This thread is about a designed mini-protein of 73 residues that docks against a bacterial heme-binding protein. The target chain shown may be a single domain of the full protein.

Target sequence: MLELHSLGLEEAMQAIAAGEAAAARLGLPMAFAVADVSAELIAATRMDGGHPRLLRHSIRKAYTSATMCRNTLWFRRDLEDRLGNLEQWGDPELTTLPGGLVVRSDRGFVGAVGASGGGDKDEEVAHIMVRAMGFEPLIDPRGPAGPES

The site on the target combines a strand, Ile42 to Arg46, with the loop residues beside it (Leu41, Met47 and Asp48) and helix residues including Leu9, Met13, Ala17, Glu20, Leu55 and Ile59. It is therefore mostly greasy, with charges at Glu20, Arg46 and Asp48. The structures here are models, and each verdict on binding is a forecast drawn from a computed interface score, not a laboratory measurement.

Starting binder sequence: SLPPNPKVKVKAPEGVIAEAVLSKDRRRLTIRLRDKAGNTHVVLIARPFESVEQVAEAALRQANRFIEVLRSR

Predicted starting complex, target first:
């Protein structure tokens, strides 16, 4: 019998509230999404002033991070290094844009978050979202991303 | 008993209005929130809803969260 532990709606709304508070402090209208352990969307929001596409970007970031069990910037590096090009994966919902973070507990991967609209702050805001749920954000073992992360 | 494309409008405290639209497959609820000052919020909840009452309750809950966000600014 397979047992999976997953983020739920309560965790998703906690993460989103923290993301919205962080975006407000930055003065940037952002959008956010949280996906479960199966990469299915739990919830997503878009703040006033954020371009409508930011919602979709955040959903794809959360989807990608949950599906690939790695942050979207981490996925981009893996494609460049060894996983071939994005087209070979045959999934138009995958993205390599920074701002998707996979969430891991002591019981394994449990889902992912996505944040968009913060420019180079998307990952910082996504870190805040992960911590708000009581988890530690994962760090790429190759070290931090470049200045555009 | 839900119509094929239910739309629910909820008036909340502080003059907030929430309009919730449930998808045809009833697996996604989109809630558009608006306050008196023109601030907006869009919330998408991806779980099934079985009644207009459940949709209205979700819309009101998200309106109250929106009010809390506005207070923290």
């Amino acid at each position: 019998m397979l047992e999976l532990h997953s983020l739920g709606l309560e965790e998703a709304m906690q993460a989103i509230a923290a993301g919205e508070a962080a975006a407000a402090r930055l003065g940037l209208p952002m959008a956010f999404a949280v996906a479960d352990v199966s990469a299915e969307l739990i919830a997503a929001t878009r703040m006033d002033g954020g371009h409508p596409r930011l919602l979709r970007h955040s959903i794809r970031k959360a989807y990608t991070s949950a599906t690939m069990c790695r942050n979207t910037l981490w996925f981009r590096r893996d494609l460049e290094d060894r996983l071939g090009n994005l087209e070979q994966w045959g999934d138009p919902e995958l993205t390599t844009l920074p701002g998707g973070l996979v969430v891991r507990s002591d019981r394994g991967f449990v889902g992912a978050v996505g944040a968009s609209g913060g420019g180079d702050k998307d990952e910082e805001v996504a870190h805040i979202m992960v911590r708000a749920m009581g988890f530690e954000p994962l760090i790429d073992p190759r070290g931090p991303a470049g200045p555009e992360s | 008993s839900l119509p094929p494309n239910p739309k629910v409008k909820v008036k909340a405290p502080e003059g907030v209005i929430a309009e919730a639209v449930l998808s045809k497959d009833r697996r996604r609820l989109t809630i558009r929130l608006r306050d008196k000052a023109g601030n907006t919020h869009v919330v998408l909840i991806a779980r099934p809803f079985e009644s207009v009452e459940q949709v209205a309750e979700a819309a009101l809950r998200q309106a109250n969260r929106f009010i809390e966000v506005l207070r923290s600014r």

In the starting model, the binder's fourth strand (residues 39 to 45) did most of the work. Binder Thr40, Val42, Leu44 and Ala46 made backbone-to-backbone hydrogen bonds with target Asp48, Arg46, Ala44 and Ile42, so the two chains lay strand against strand. Around that ladder, binder His41 hydrogen-bonded to target Glu20, Val43 rested on Thr45, Ile45 on Leu9, and Arg65, from the binder's first helix, on Met13. Binder Arg32 sat near target Arg46, a pairing of like charges.

The first candidate carried H41R. The predicted effect was negative, and the starting design was kept. His41 had both touched and hydrogen-bonded to target Glu20. An arginine should suit an acidic partner, so charge does not account for the drop, and the model of the variant was too uncertain to show what replaced the old contacts.

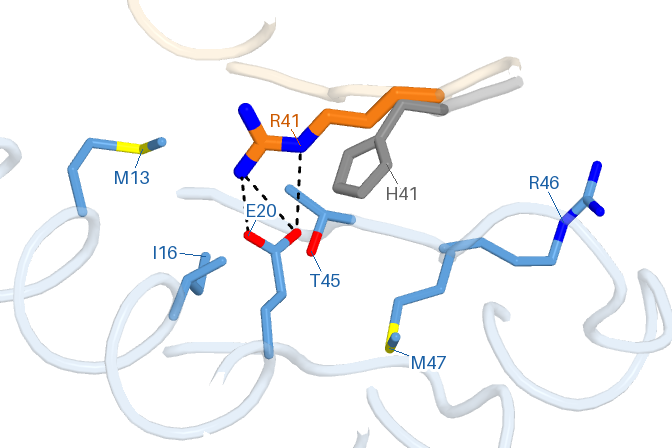
Close-up of H41R, with the old side chain in gray, the new one in orange and target residues including Glu20, Thr45 and Arg46 in blue. Only one of the repeated predictions is pictured each time, with dashes for its possible hydrogen bonds; the description keeps to bonds found in a majority of the models.

Next came H41Q + V42T. The predicted effect was strongly negative, so the starting design stayed in place. Position 41 faced Glu20, while Val42 lay on target Arg46 and paired with its backbone. One likely contributor is that threonine put a polar group where valine had been purely greasy, but the two substitutions were not separated and the new contacts could not be read.

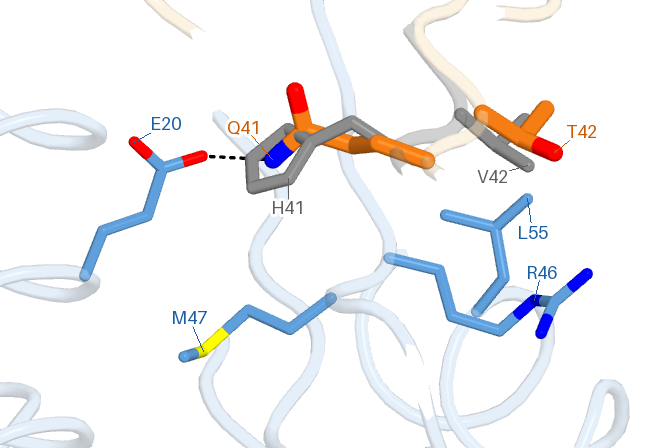
Close-up of H41Q + V42T, with target residues Glu20, Arg46, Met47 and Leu55 drawn.

Another candidate tested N39Y, at the start of strand 4. Here too the predicted effect was strongly negative, and the substitution was dropped. Asn39 had only grazed target Asp48, so little contact was at stake. The variant had no dependable pose, which leaves the size of the loss unexplained.

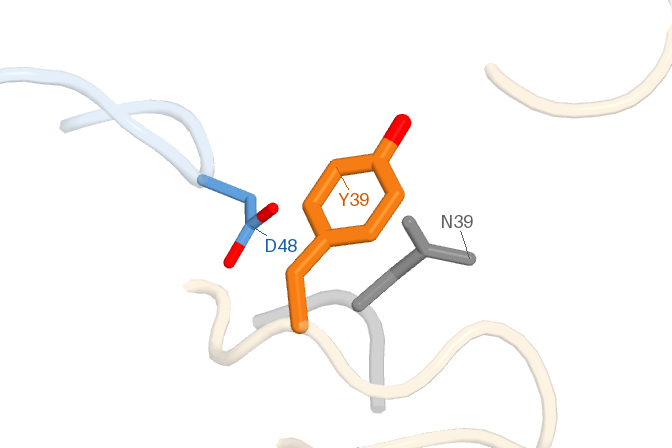
Close-up of N39Y, the variant laid onto the earlier design's pose, with target residue Asp48 drawn.

N39E + V43S followed, with a strongly negative predicted effect, and the best design so far was still the starting one. Position 39 neighbors target Asp48 and position 43 sits over target Thr45. A glutamate near an aspartate probably meets repulsion, though the serine may have hurt as well. The pair cannot be split, and no reliable contacts were modelled.

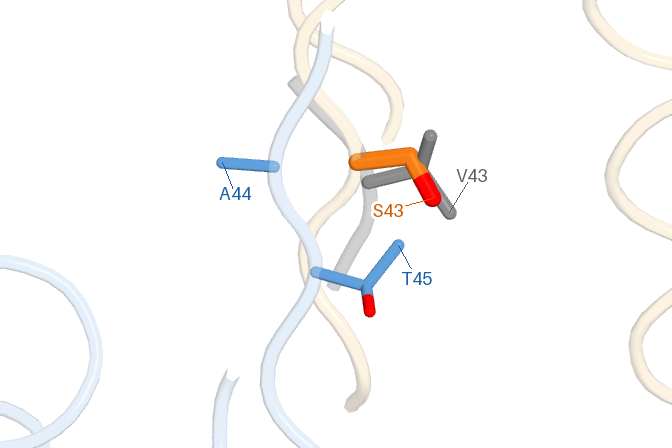
Close-up of V43S, with target residues Ala44 and Thr45 drawn.

I45F was tried at the far end of the strand. The predicted effect was strongly negative, and isoleucine was retained. Ile45 had rested against target Leu9. Phenylalanine is also greasy, but it is bulkier and flat, so a poor fit in that spot is a reasonable guess; the uncertain model could not confirm it.

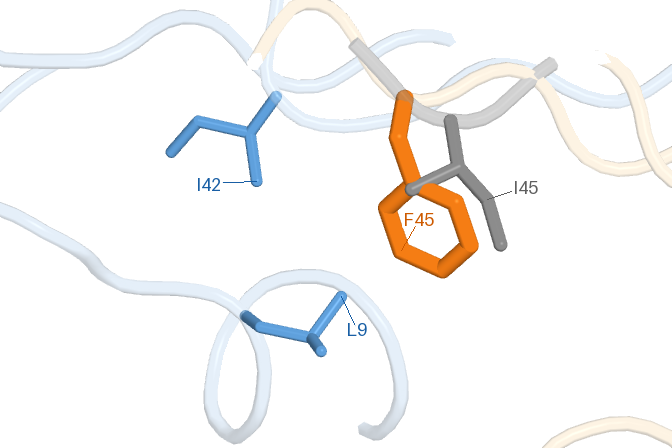
Close-up of I45F, with target residues Leu9 and Ile42 drawn.

With L44I the predicted effect was positive, and this became the best design so far. Leu44 had touched target Leu41 and Ala44. Ile44 kept the backbone hydrogen bond with Ala44 but now rested on Leu55, and binder Arg65 gained a salt bridge with target Glu20. The two side chains are equally greasy and differ only in branching, so shape is the likely reason.

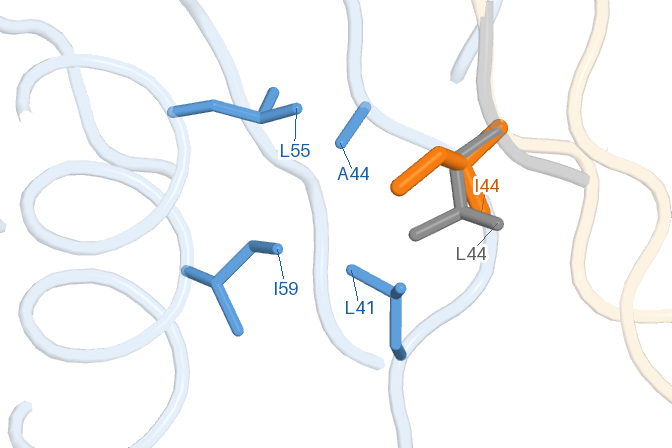
Close-up of L44I, with target residues Leu41, Ala44, Leu55 and Ile59 drawn.

Built on that design, V43Y + R47V had a strongly negative predicted effect and was not carried forward. Val43 had covered target Thr45, and Arg47, in the loop after the strand, had rested on Leu9. Tyrosine is much larger than valine and may have been too big for the space. The blame could also lie with the loss of Arg47, and the contacts of the new pair were not resolved.

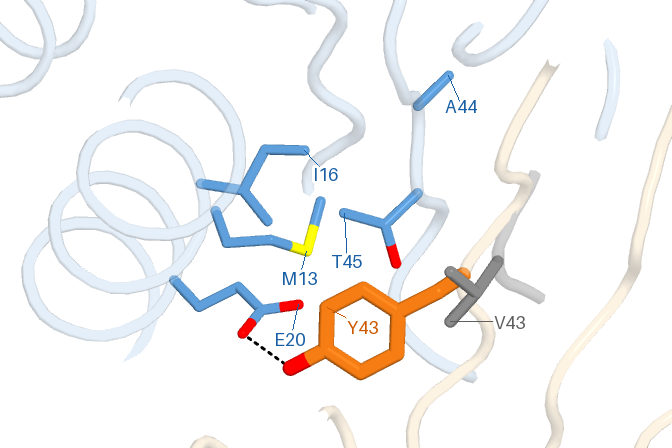
Close-up of V43Y, with target residues including Glu20, Ala44 and Thr45 drawn.

N39Y came up again, this time alongside Ile44. The predicted effect was negative, and Asn39 stayed. Both the old asparagine and the new tyrosine rested on target Asp48, so the listed contacts give no reason for the decline.

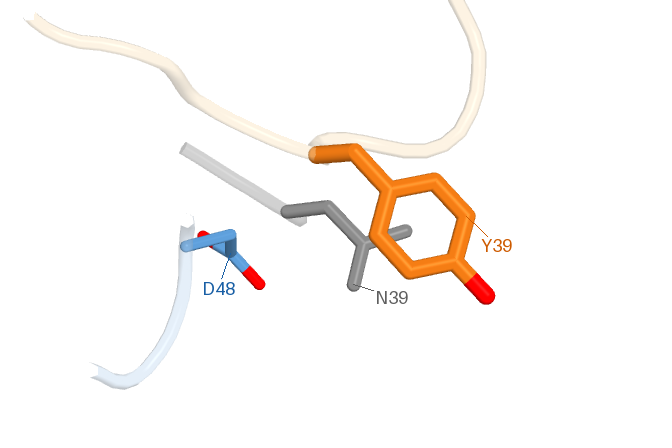
Close-up of N39Y, with target residue Asp48 drawn.

T40I + V42A was the next candidate, and its predicted effect was strongly negative; neither substitution was kept. Thr40 had been tied to target Asp48 by several hydrogen bonds, through both its backbone and its side chain, while Val42 lay on Arg46. Isoleucine has no side-chain group able to hydrogen-bond, which probably cost something at Asp48. The share due to V42A is unknown, and the pose was unreliable.

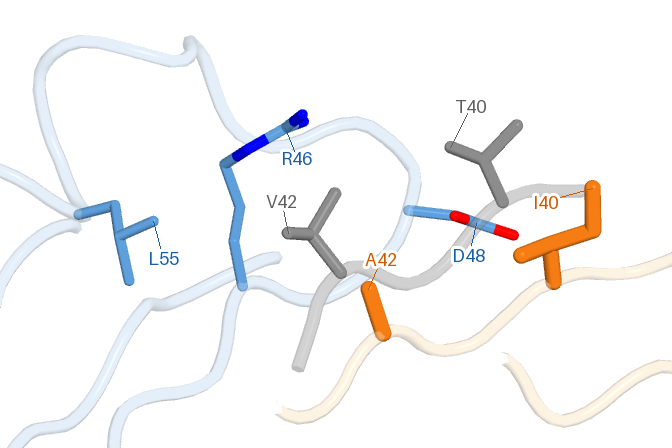
Close-up of T40I + V42A, with target residues Arg46, Asp48 and Leu55 drawn.

The pair N39Y + V69I put tyrosine at position 39 together with a change in the binder's first helix. The predicted effect was positive, and both substitutions went forward. Tyr39 rested on target Asp48 as Asn39 had, while Ile69 touched Glu20 more lightly than Val69 did. N39Y alone had lowered the prediction on this same background, so V69I made the difference in the presence of Tyr39. The contacts do not show how, and V69I was not tested by itself.

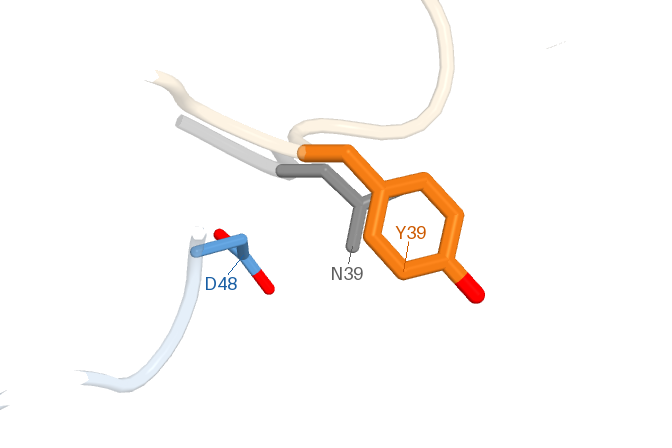
Close-up of N39Y, with target residue Asp48 drawn.

H41R then returned on the updated design. The predicted effect was positive, and Arg41 was carried forward. The hydrogen bond from His41 to target Glu20 gave way to a salt bridge from Arg41, while binder Arg65 lost its own salt bridge with Glu20 and its contact with Met13. Placing a full positive charge from the strand beside an acid plausibly helped. The same substitution had lowered the prediction in the starting design, so its value appears to depend on its surroundings.

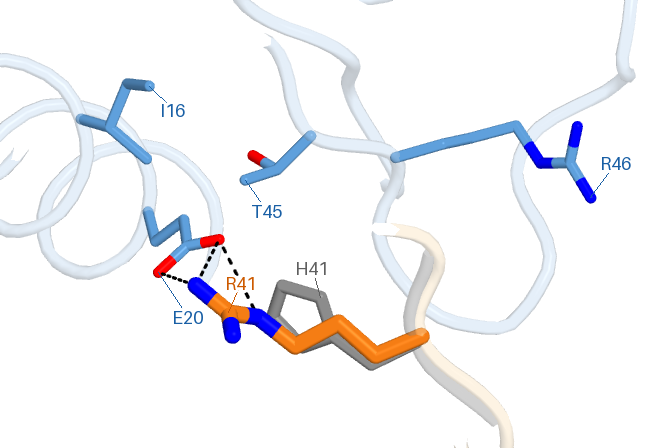
Close-up of H41R, with target residues Ile16, Glu20, Thr45 and Arg46 drawn.

For P13A, on the binder's first strand, the predicted effect was neutral, and proline was kept for the time being. Neither residue had a steady contact with the target, which fits the lack of change.

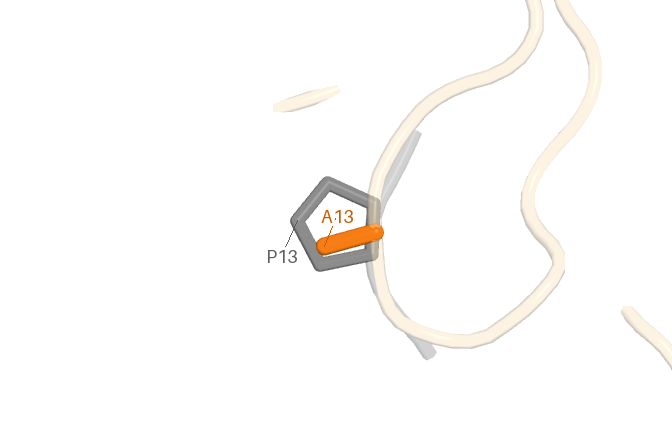
Close-up of P13A, with no target residue near enough to be drawn.

Y39L + R65Q gave a negative predicted effect and was set aside. Leu39 still rested on target Asp48. At position 65, a light touch on Ala17 became a light touch on Met13. Glutamine lacks arginine's positive charge, which may matter in a region that includes Glu20, but the result cannot be assigned to either substitution.

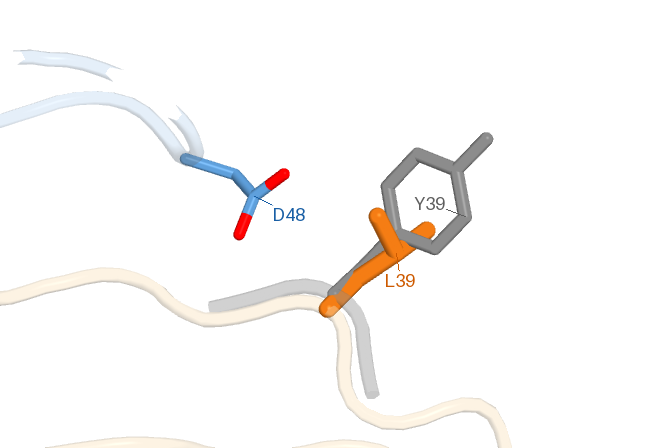
Close-up of Y39L, with target residue Asp48 drawn.

A46L changed the loop residue just past strand 4. The predicted effect was strongly negative, so alanine remained. Ala46 sat against target Leu41 and Ile42 and shared a backbone hydrogen bond with Ile42. Leucine is considerably larger, and crowding at this close approach is the probable cause, although the variant's pose was too unsure to show it.

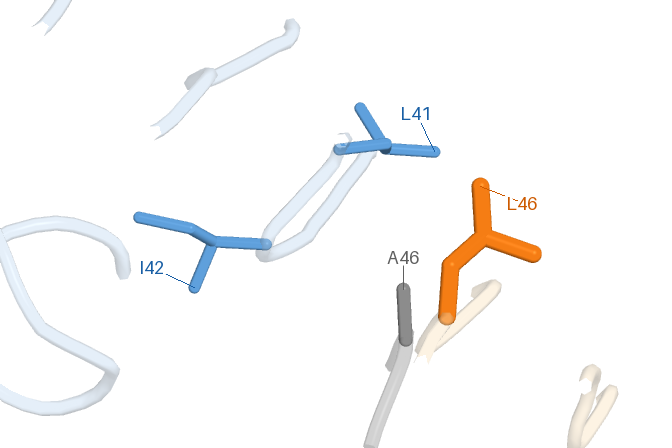
Close-up of A46L, with target residues Leu41 and Ile42 drawn.

K11E + E50D had a neutral predicted effect, and the best design so far was left unchanged. Position 11 is on the first strand and position 50 in a loop, and neither had a steady target contact before or after. Even reversing the charge at position 11 made no visible difference.

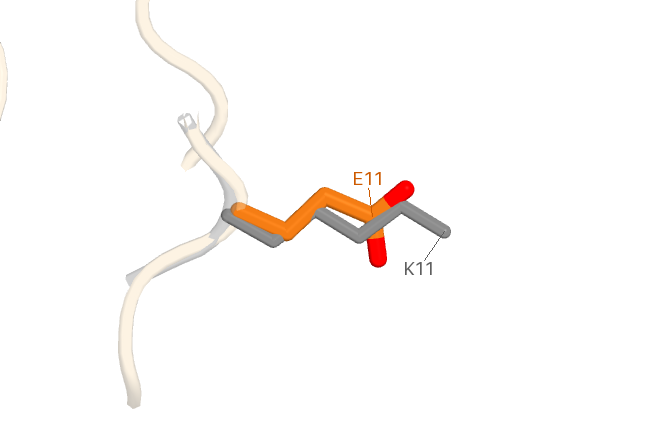
Close-up of K11E, with no target residue near enough to be drawn.

R41M removed the charge opposite target Glu20. The predicted effect was strongly negative, and Arg41 was retained. Met41 only brushed Glu20 and Arg46 in place of the salt bridge. Binder Arg65 regained its salt bridge with Glu20 and its contact with Met13, yet this did not make up the loss. Methionine cannot pair with an acid, which is the likeliest reason.

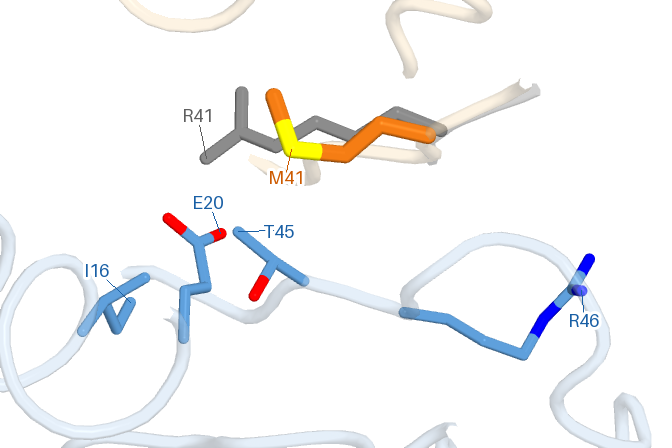
Close-up of R41M, with target residues Ile16, Glu20, Thr45 and Arg46 drawn.

T40Y was likewise strongly negative in its predicted effect, and Thr40 stayed. Of the hydrogen bonds between Thr40 and target Asp48, only the backbone-to-backbone one survived. The loss of the others probably explains much of the drop, with tyrosine's bulk in place of a small side chain.

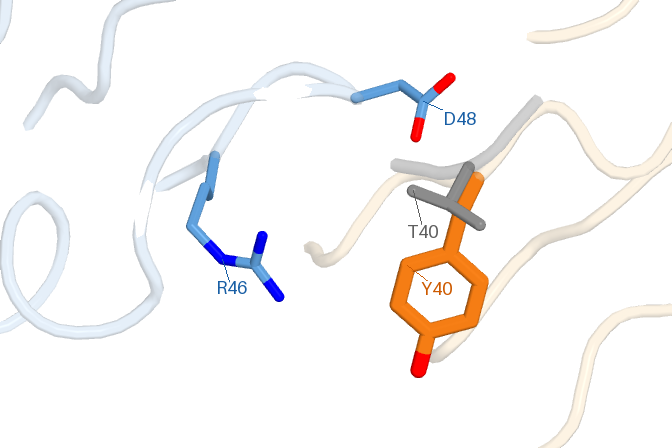
Close-up of T40Y, with target residues Arg46 and Asp48 drawn.

P13A + V43A had a positive predicted effect, and both substitutions were adopted. Position 13 still had no steady contact, and P13A alone had been neutral on this background, so the gain points to V43A. Ala43 touched target Ala44 and Thr45 only lightly, whereas Val43 had rested on Thr45. Meanwhile Arg41 came to rest on Thr45, and Arg65 formed a salt bridge with Glu20. The smaller side chain may have made room for those neighbors.

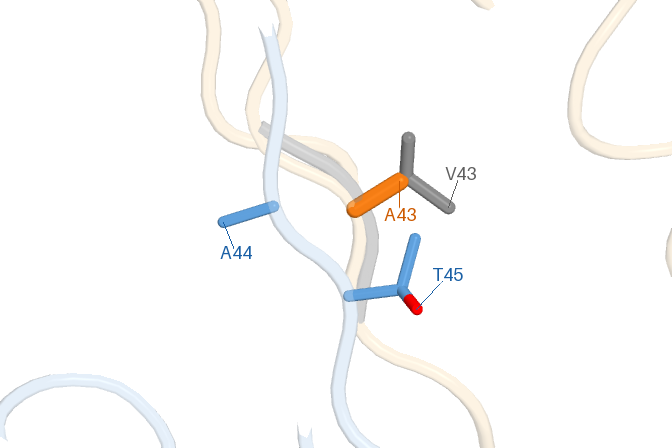
Close-up of V43A, with target residues Ala44 and Thr45 drawn.

That last candidate was the best of all. It carried P13A, N39Y, H41R, V43A, L44I and V69I, and its predicted improvement over the starting design was large.

Final binder sequence: SLPPNPKVKVKAAEGVIAEAVLSKDRRRLTIRLRDKAGYTRVAIIARPFESVEQVAEAALRQANRFIEILRSR

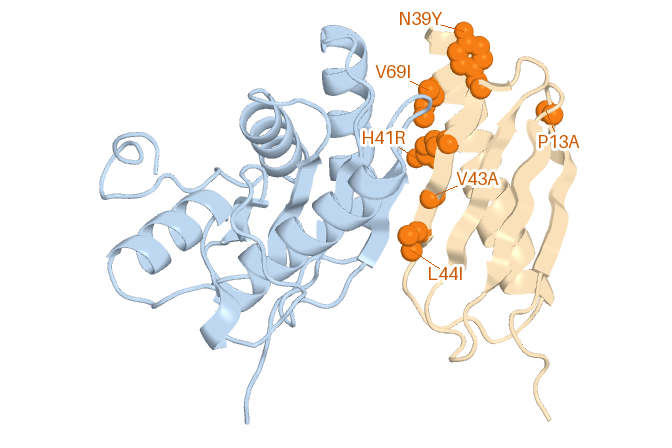
The whole final complex, with the target in pale blue, the binder in pale orange and the side chains that differ from the start shown as orange spheres.

As for what this target wants, the predictions favor a binder strand that pairs with target residues 42 to 46 and reaches Asp48, with side chains chosen to protect that pairing. Keep threonine at 40, where a small side chain that can hydrogen-bond suits Asp48; tyrosine was predicted to be much worse, as was isoleucine in a pair. Keep valine at 42 on present evidence, since threonine and alanine were tested only in losing pairs.

At 41, opposite Glu20, arginine is favored once the surroundings suit it, and methionine is best avoided. Arg65 can add a second positive charge there, but it did not replace Arg41. At 43, small and greasy looks best: alanine was favored, while serine and tyrosine appeared only in pairs that fell sharply.

Isoleucine is preferred at 44 for its contact with Leu55, and at 45 against Leu9, where phenylalanine was predicted to do badly. Position 46 needs to stay small, as alanine is. Tyrosine at 39 was favored only together with Ile69, and glutamate near Asp48 is a doubtful choice, though it was tested only in a pair. Changes away from the interface, at 11, 13 and 50, were predicted to matter little.